Scientist: What is the target?

Colleague: A VRR-NUC domain-containing protein from a Caulobacteraceae bacterium.

Scientist: Here is its sequence: MRREPLERTIVAKVMAQARSLGWWVMKTHGGSYGTVVGLPDVLAIKDGRAAWIEVKRPGCDPTRVQLHRQRELASFGCAVTTVTSAADARHFLESLQ

And the starting antibody Fv, numbered sequentially along each chain: VH: EVQLQQSGAELVKPGASVKISCKASGYTFTESPMNWVKQSRGKSLEWIGYIDPEDGDTNYNQRFKGKATLTVDKSSSTAYIQLNSLTSEDSAVYYCARNEGDSPSGLFYWGQGTSVTVSS VL: DIVMTQTTSSLSASLGDRVTISCRASQDIQLKVNWYQQKPDGTVKLLLYYTKLLHSGVPSRFSGSGSGTDYSLTISNLEPEDIATYYCQQFQYGRATFGGGTKLEIK

Predicted complex (target, then binder):
């Protein structure tokens, strides 16, 4: 019996919440040809502001590479967070407006 | 209206156990995790853990593993915390508090607190 | 564990004043701070979540700000009902820790 939804299911719901708040969203594809390692799962853009959202199941922390990337993106002025649910992501995006 | 009604104050002896109840009303009990928070007299709030009423899954603050046990009774919409092997360090007010939906971003509703006094 | 520090443990102010209560995290918490009010009778209520979002029914004289490791709660136009202790709380990665609290007294 599954106790928690898969990360990719949470990612889809996060993207839907971001779109409902008027953000343009893109799912990233990490670890494949030509991509930057450790990118957060979702990029959301609104009014020229970039928000990067890492998705984890509850109780799971970002990896060292993911944390490094998040710090790097924040150093360029992006909003960055790690979320465990779509409601978590919705609250984060609301806090930027 | 969401309400969390806790059981009454407890005066107990060292080494005993106590079980505190938190009866929920005004919402679907299984929609949000139930959290427990400890406050010793004159001290800050300390998060104990939460239980997901849907499947009974728990997440404990490491400091309370072995001390606290969180359970639920879905049929009565009631959450419980049991505290074992009580010492004077366990004397505190204990609160239940729930999140909003599955978001961890706040404890939106709180019980009135239950005072536990452990005296020799 | 992420430690939340409220350096000011007690604060006294006059009715109508504006006060700011500070909270510092031991590491970047990415806006994941909540603020709670505890009345002298022990009643606890959420004021703000995710740094600056007001919980339903909270007066607009309460506001929050901050980023990274530094966060604050501002109360404008203090009223007698604001006598309370104020706690910050982080929720990074589904684990919660509270600050030590700041007790507000009105002269």
């Amino acid at each position: 019996m599954r106790r928690e939804p898969l990360e990719r299911t949470i990612v889809a719901k996060v993207m839907a919440q971001a779109r409902s708040l008027g953000w343009w969203v893109m799912k990233t594809h990490g670890g494949s040809y030509g991509t930057v390692v450790g990118l957060p799962d979702v990029l959301a853009i609104k009014d020229g502001r970039a928000a990067w959202i890492e998705v984890k199941r509850p109780g799971c922390d970002p990896t060292r590479v993911q944390l490094h990337r998040q710090r790097e993106l924040a150093s360029f002025g992006c909003a960055v967070t790690t979320v465990t649910s779509a409601a978590d992501a919705r609250h984060f995006l609301e806090s930027l407006q | 209206e969401v309400q969390l009604q806790q059981s009454g104050a407890e005066l107990v002896k060292p080494g005993a156990s106590v079980k505190i109840s938190c009866k929920a009303s005004g919402y679907t009990f299984t929609e949000s995790p139930m959290n427990w928070v400890k406050q010793s007299r004159g001290k800050s709030l300390e998060w104990i853990g939460y239980i997901d009423p849907e499947d009974g899954d728990t997440n404990y603050n490491q400091r309370f593993k072995g001390k606290a046990t969180l359970t639920v009774d879905k049929s009565s919409s009631t959450a419980y915390i049991q505290l074992n092997s009580l010492t004077s360090e366990d004397s505190a007010v204990y609160y239940c508090a729930r999140n909003e939906g599955d978001s961890p971003s706040g404890l939106f509703y709180w019980g009135q607190g239950t005072s536990v006094t452990v005296s020799s | 564990d992420i430690v939340m520090t409220q350096t000011t443990s007690s604060l006294s102010a006059s009715l109508g004043d504006r006060v700011t209560i500070s909270c510092r995290a031991s590491q970047d918490i990415q806006l994941k701070v909540n603020w709670y009010q505890q009345k002298p009778d022990g009643t606890v209520k959420l004021l703000l979540y995710y740094t600056k979002l007001l919980h339903s029914g909270v007066p607009s004289r309460f506001s929050g700000s901050g980023s990274g490791t530094d966060y604050s709660l501002t109360i404008s136009n203090l009223e007698p009902e604001d006598i309370a202790t104020y706690y910050c709380q982080q929720f990074q990665y589904g684990r919660a820790t509270f600050g030590g609290g700041t007790k507000l007294e009105i002269k």

Where is the site?

Colleague: It spans the target's C-terminal helix around D88, H91 and F92, the strand from V80 to T82, nearby Q70 and a loop holding D61 and P62. I'll mark binder residues VH or VL; the rest are the target's. None of these binders has been made or tested, so structures and outcomes alike are predictions.

Scientist: Imagine the starting design with VL L31Y/Y50R. How does its affinity compare?

Colleague: It is predicted to be far lower, so the start remains the current lead. VL L31 in CDR-L1 rests against F92, while VL Y50 in CDR-L2 hydrogen-bonds to D88 and lies against H91, F92 and S95. The variant has no reliable placement. Disturbing both partners of F92 may be too much.

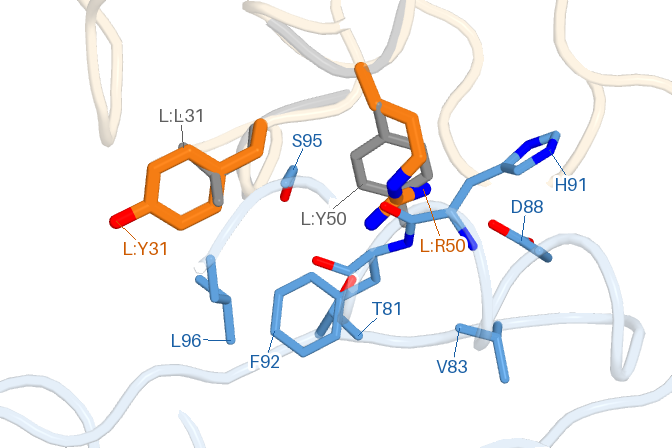
VL L31Y/Y50R near target D88, H91 and F92, with old side chains gray, new ones orange and target residues blue. Dashes in these pictures mark polar contacts in a single prediction; the description keeps to bonds found in a majority of the models.

Scientist: I need something at least as good as the current lead. Does VL V33L/T51V clear that bar?

Colleague: Yes, it is predicted to surpass it, and both edits carry forward. Neither position, in CDR-L1 and CDR-L2 respectively, steadily touches the target before or after. Elsewhere, VH D55 gains packing against R2 and a hydrogen bond to its backbone. The effect seems indirect, and the contacts don't reveal how it arises.

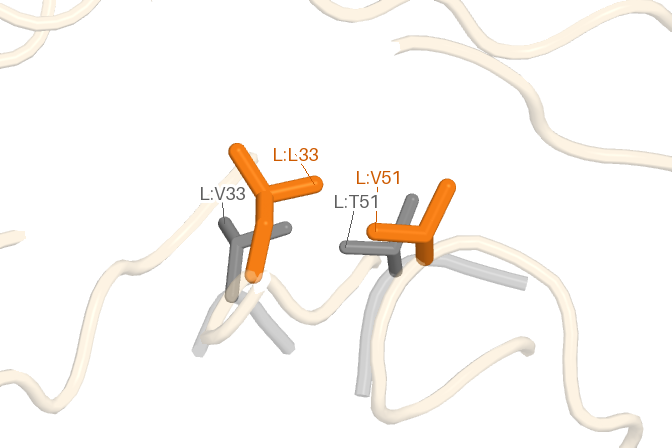
VL V33L/T51V, with no target residue close enough to draw.

Scientist: Would VL L53R/Y93N hold the target more firmly?

Colleague: No, far less firmly in the prediction. VL L53 in CDR-L2 lies along H91, E94 and S95, and VL Y93 in CDR-L3 covers D61 and P62. The variant's position is uncertain, but trading both packing side chains for more polar ones plausibly weakens two separate patches.

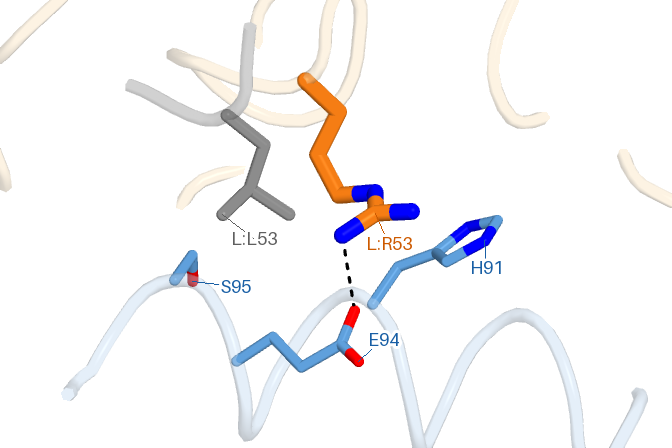
VL L53R beside target H91, E94 and S95.

Scientist: If I drop VH P104H with VL Q30I, am I missing a better binder?

Colleague: No, predicted binding declines steeply. VH P104 in CDR-H3 sits against D88. VL Q30 in CDR-L1 hydrogen-bonds to Q70 and touches T81. Isoleucine cannot make that bond, but with no dependable model of the complex, either edit could be responsible.

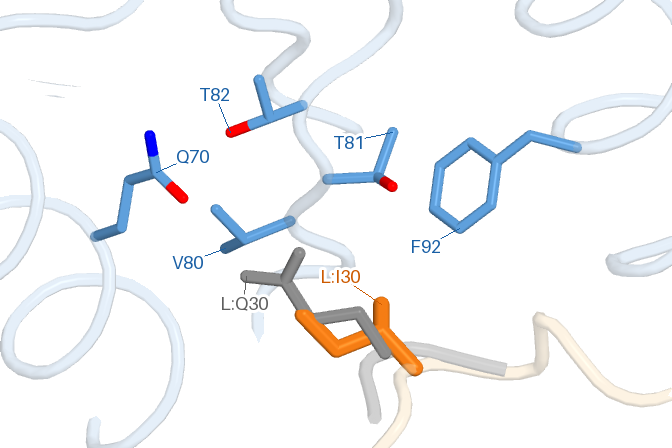
VL Q30I near target Q70, T81 and T82.

Scientist: How does affinity compare with VL Y50L/L53Y?

Colleague: It is expected to be much lower. These residues share the helix face around H91, and the swap yields no convincing binding mode. Leucine lacks the hydroxyl that VL Y50 offers D88, and a ring three positions along probably cannot substitute.

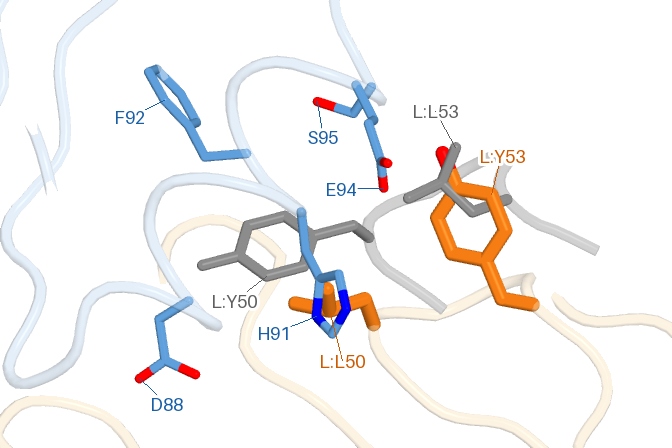
VL Y50L/L53Y by target D88, H91, F92 and E94.

Scientist: Does VL K32T/Y93H at least match the current lead?

Colleague: No, it is predicted to fall far short. VL K32 in CDR-L1 hydrogen-bonds to the T82 backbone, which threonine may be too short to reach. Histidine offers D61 and P62 a smaller ring than VL Y93 does. Both explanations are tentative, since the variant cannot be placed with confidence.

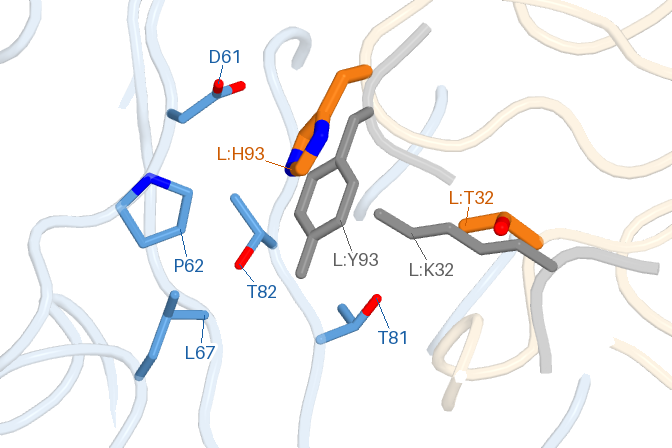
VL K32T/Y93H near target D61, P62 and T82.

Scientist: Would VH D55Y/D57E give a firmer grip?

Colleague: Yes, the predicted grip is firmer, and this becomes the current lead. In CDR-H2, VH D55 contacts only R2, whereas tyrosine spreads across M1, R2, R3 and E4 and hydrogen-bonds to the R3 backbone. VH D57 has no steady contact, and glutamate there approaches the like-charged E4. VL Q30 also picks up V80. Broader coverage of the target's N-terminus may explain the gain, though the edits aren't separated.

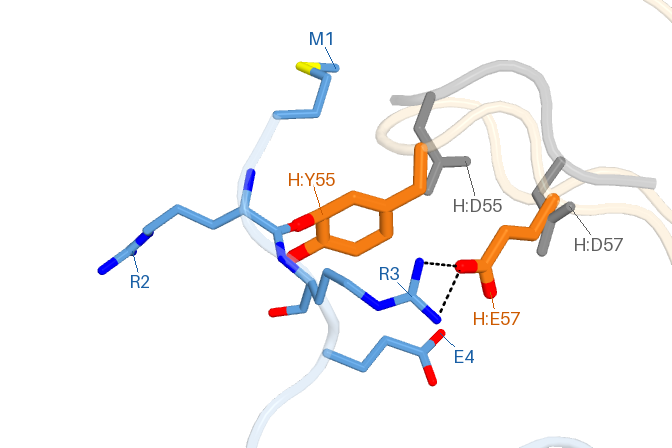
VH D55Y/D57E beside target M1, R2, R3 and E4.

Scientist: Would skipping VH Y55D with VL Q30T cost me a better binder?

Colleague: No, modelled binding declines. Back as aspartate, VH position 55 only grazes R2. Threonine at VL 30 keeps V80 and T81 and hydrogen-bonds to T81, but loses Q70. VL Y50 adds a bond to the D88 backbone, which apparently doesn't compensate for the losses.

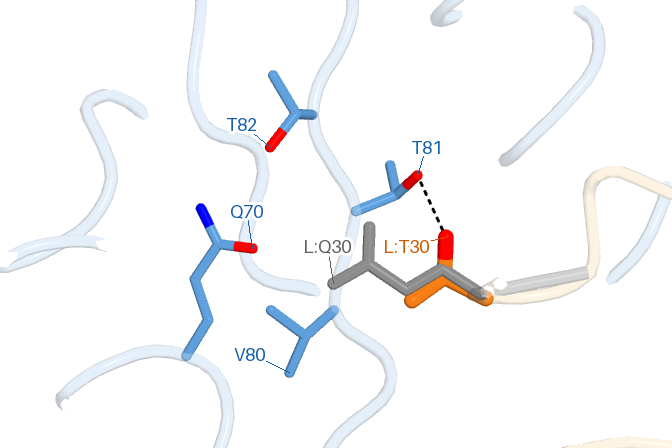
VL Q30T with target Q70, V80, T81 and T82.

Scientist: Picture the current lead with VL L53N/Y93R. What happens to affinity?

Colleague: The prediction is a large drop. Asparagine hydrogen-bonds to the H91 and S95 backbones but gives up leucine's packing on H91. Arginine forms a salt bridge with D61 but loses tyrosine's contacts with P62 and L67. VL Q30 also loses V80, and VL Y50 and VL K52 lose packing on S95. Polar groups must shed water to pair up, so the new bonds may not repay the lost packing.

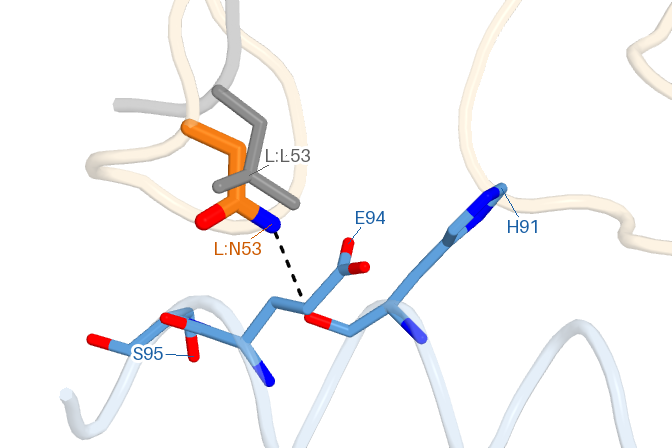
VL L53N beside target H91, E94 and S95.

Scientist: Is VL R95P as good as the current lead?

Colleague: No, it falls well below in predicted binding. VL R95 in CDR-L3 forms a salt bridge with D61, and the variant has no trustworthy placement. Proline removes the charge and constrains the backbone, and either could matter.

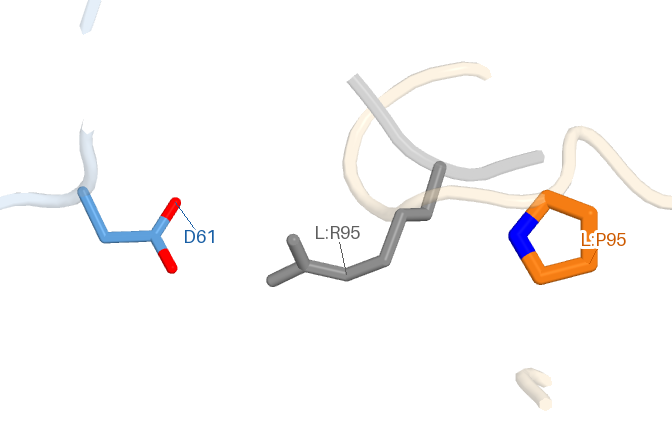
VL R95P near target D61.

Scientist: Would the binder hold on better with VL Q30H/R95F?

Colleague: No, its computed hold is much weaker, and its orientation is unresolved. Phenylalanine cannot form the D61 salt bridge, and histidine may not reproduce glutamine's fit against Q70, V80 and T81. This again points toward charge at VL 95, without isolating it.

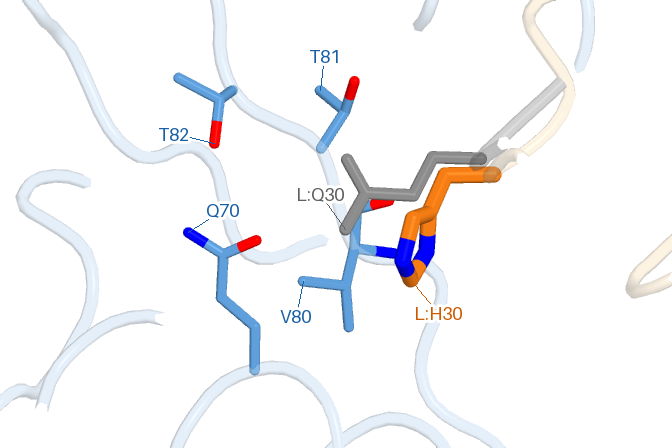
VL Q30H near target Q70, V80 and T81.

Scientist: I'm tempted to leave out VL Q30D. Would I miss an improvement?

Colleague: No, binding is expected to fall sharply, and no clear complex emerges. This isolates VL Q30. Aspartate is shorter, charged and unable to donate a hydrogen bond, so it probably serves Q70 poorly and is costly to hold against V80 and T81.

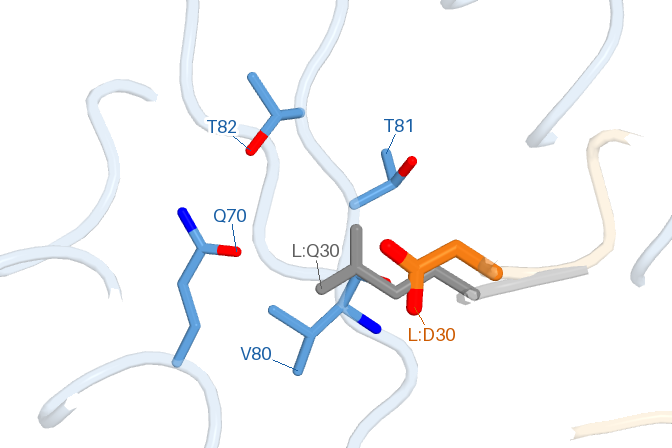
VL Q30D near target Q70, V80 and T81.

Scientist: With only VL Y50N changed, how does affinity compare?

Colleague: It is predicted to be lower. Asparagine still touches H91, but loses tyrosine's bond to D88 and its packing on F92 and S95. VH S103 gains a bond to D88, yet the ring's reach and breadth seem hard to replace. That fits the earlier arginine and leucine variants too.

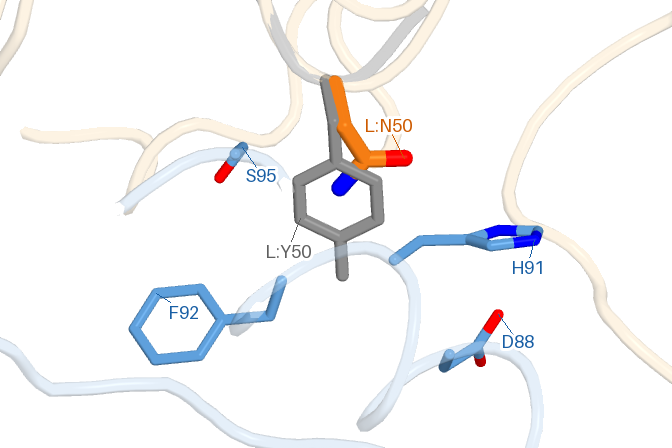
VL Y50N with target D88, H91, F92 and S95.

Scientist: Does VL Q30K meet the standard of the current lead?

Colleague: No, it is predicted to miss by a wide margin, with no settled placement. Lysine has length and can donate hydrogen bonds, but it is charged and cannot accept them. Taken with the other substitutions, this suggests that the spot beside Q70 suits glutamine's long, neutral amide.

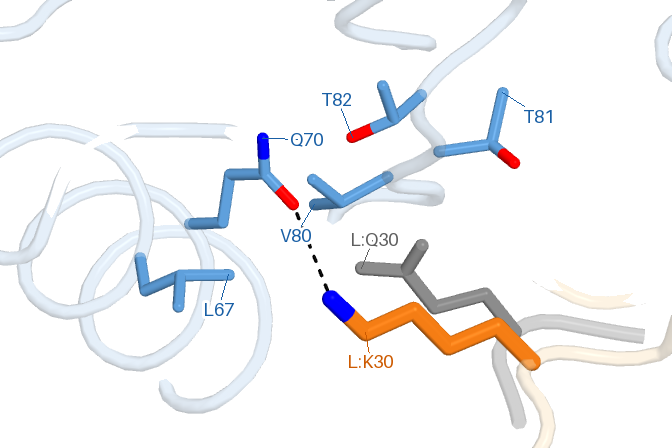
VL Q30K near target L67, Q70, V80 and T81.

Scientist: Would VH P104L tighten the hold?

Colleague: Yes, the modelled hold is firmer, and the edit joins the current lead. Proline only packs against D88, whereas leucine hydrogen-bonds to it through the binder's backbone. VH S103 also bonds to D88, and VL Y50 adds packing there and a bond to its backbone. VH S105 loses its H91 bond, and VL Y50 its S95 packing. Freeing the backbone NH that proline lacks may help, but the earlier histidine has one too, so the side chain or that trial's second edit must also matter.

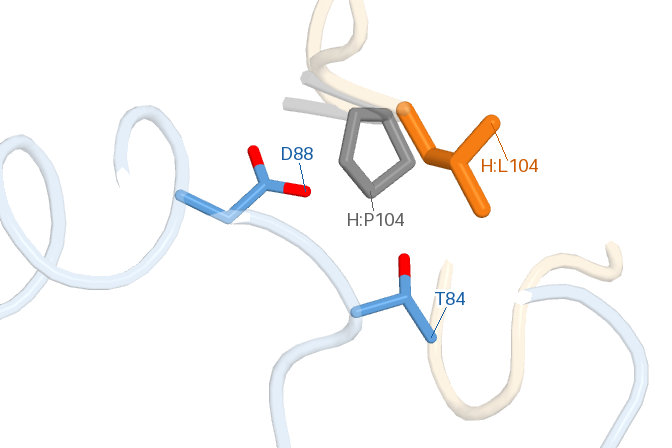
VH P104L near target T84 and D88.

Scientist: If I set aside VH D102S with VL Y49S, do I lose a better binder?

Colleague: No, predicted binding drops heavily, and the arrangement becomes uncertain. VH D102 in CDR-H3 just brushes S85 and A87, while the framework residue VL Y49 rests on H91. Losing that ring is the more obvious suspect, though the aspartate could help shape its loop.

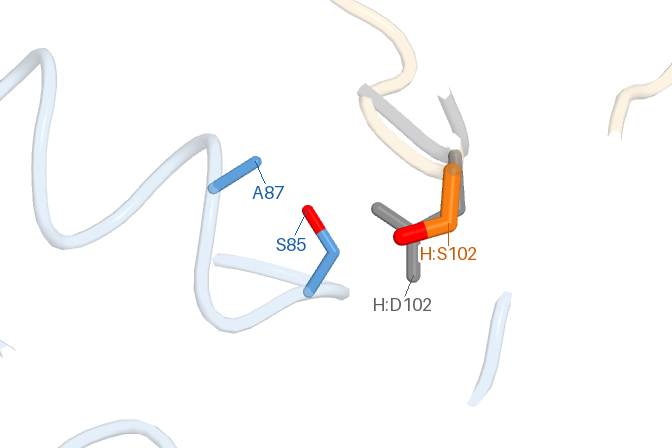
VH D102S near target S85 and A87.

Scientist: What affinity should I expect from VH D52N/S105R?

Colleague: Far lower than the current lead's, by prediction. VH 52 in CDR-H2 has no steady contact either way. VH S105 only skims D88 and H91, and arginine there packs against H91 and hydrogen-bonds to it. However, VH L104 loses its backbone bond to D88. Arginine may displace the loop, but the contacts hardly explain so large a drop.

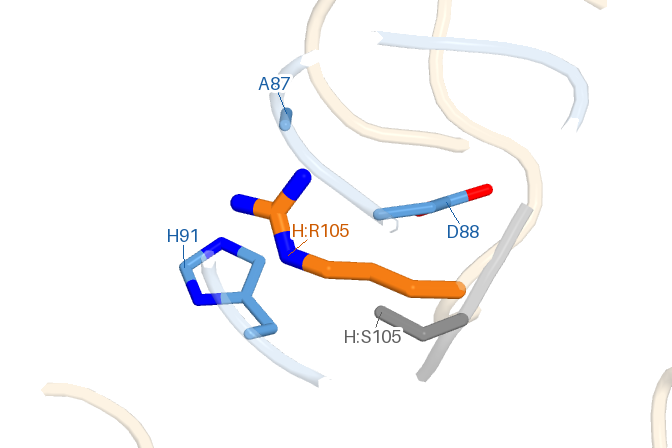
VH S105R near target A87, D88 and H91.

Scientist: Does VH S103P/L104A keep up with the current lead?

Colleague: No, it is predicted to fall short. Both positions lose their bonds to D88: proline only grazes T84, and alanine makes no steady contact. VL Y50 loses its backbone-mediated bonds with D88 and S95. VH D102 gains packing on V83 and bonds to T84, suggesting that the loop shifts to a less useful position. An available NH at VH 104 is apparently not sufficient.

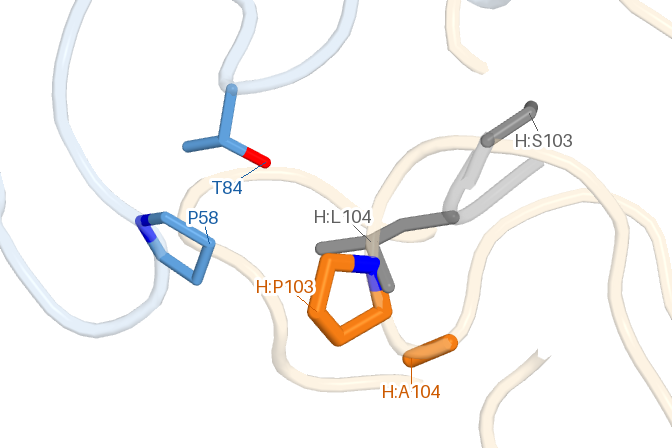
VH S103P/L104A near target P58 and T84.

Scientist: Which design comes out best overall?

Colleague: The one with VH D55Y/D57E/P104L and VL V33L/T51V. It is predicted to bind far better than the start, with a confidently modelled interface. Its sequence is: VH: EVQLQQSGAELVKPGASVKISCKASGYTFTESPMNWVKQSRGKSLEWIGYIDPEYGETNYNQRFKGKATLTVDKSSSTAYIQLNSLTSEDSAVYYCARNEGDSLSGLFYWGQGTSVTVSS VL: DIVMTQTTSSLSASLGDRVTISCRASQDIQLKLNWYQQKPDGTVKLLLYYVKLLHSGVPSRFSGSGSGTDYSLTISNLEPEDIATYYCQQFQYGRATFGGGTKLEIK

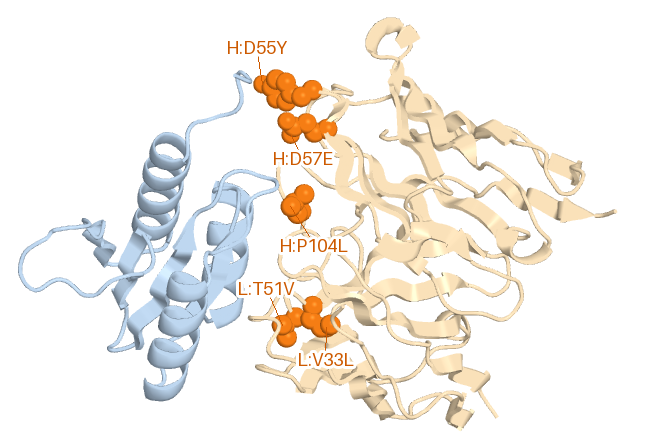
The final complex, with the target pale blue, the binder pale orange and side chains that differ from the start as orange spheres.

Scientist: So what does this target want from a binder?

Colleague: The predictions favor aromatic and nonpolar cover on the C-terminal helix: VL Y49, VL Y50 and VL L53 around H91, and VL L31 against F92 and L96. They favor hydrogen bonds to D88 from VL Y50, VH S103 and the backbone of VH L104.

Along the strand, they favor neutral glutamine at VL 30, reaching Q70, with VL K32 bonding to the T82 backbone. The nearby loop suits a ring at VL 93, against P62 and L67, and a positive charge at VL 95 for D61. At the N-terminus, the final model has VH Y55 against R3 and VH E57 in a salt bridge with R2, though still near E4.

They argue against either charge at VL 30, shrinking VL Y50, proline at VL 95, and trading packing or the D88 bonds for new polar contacts. Preferences drawn from paired edits are less certain than those from single ones.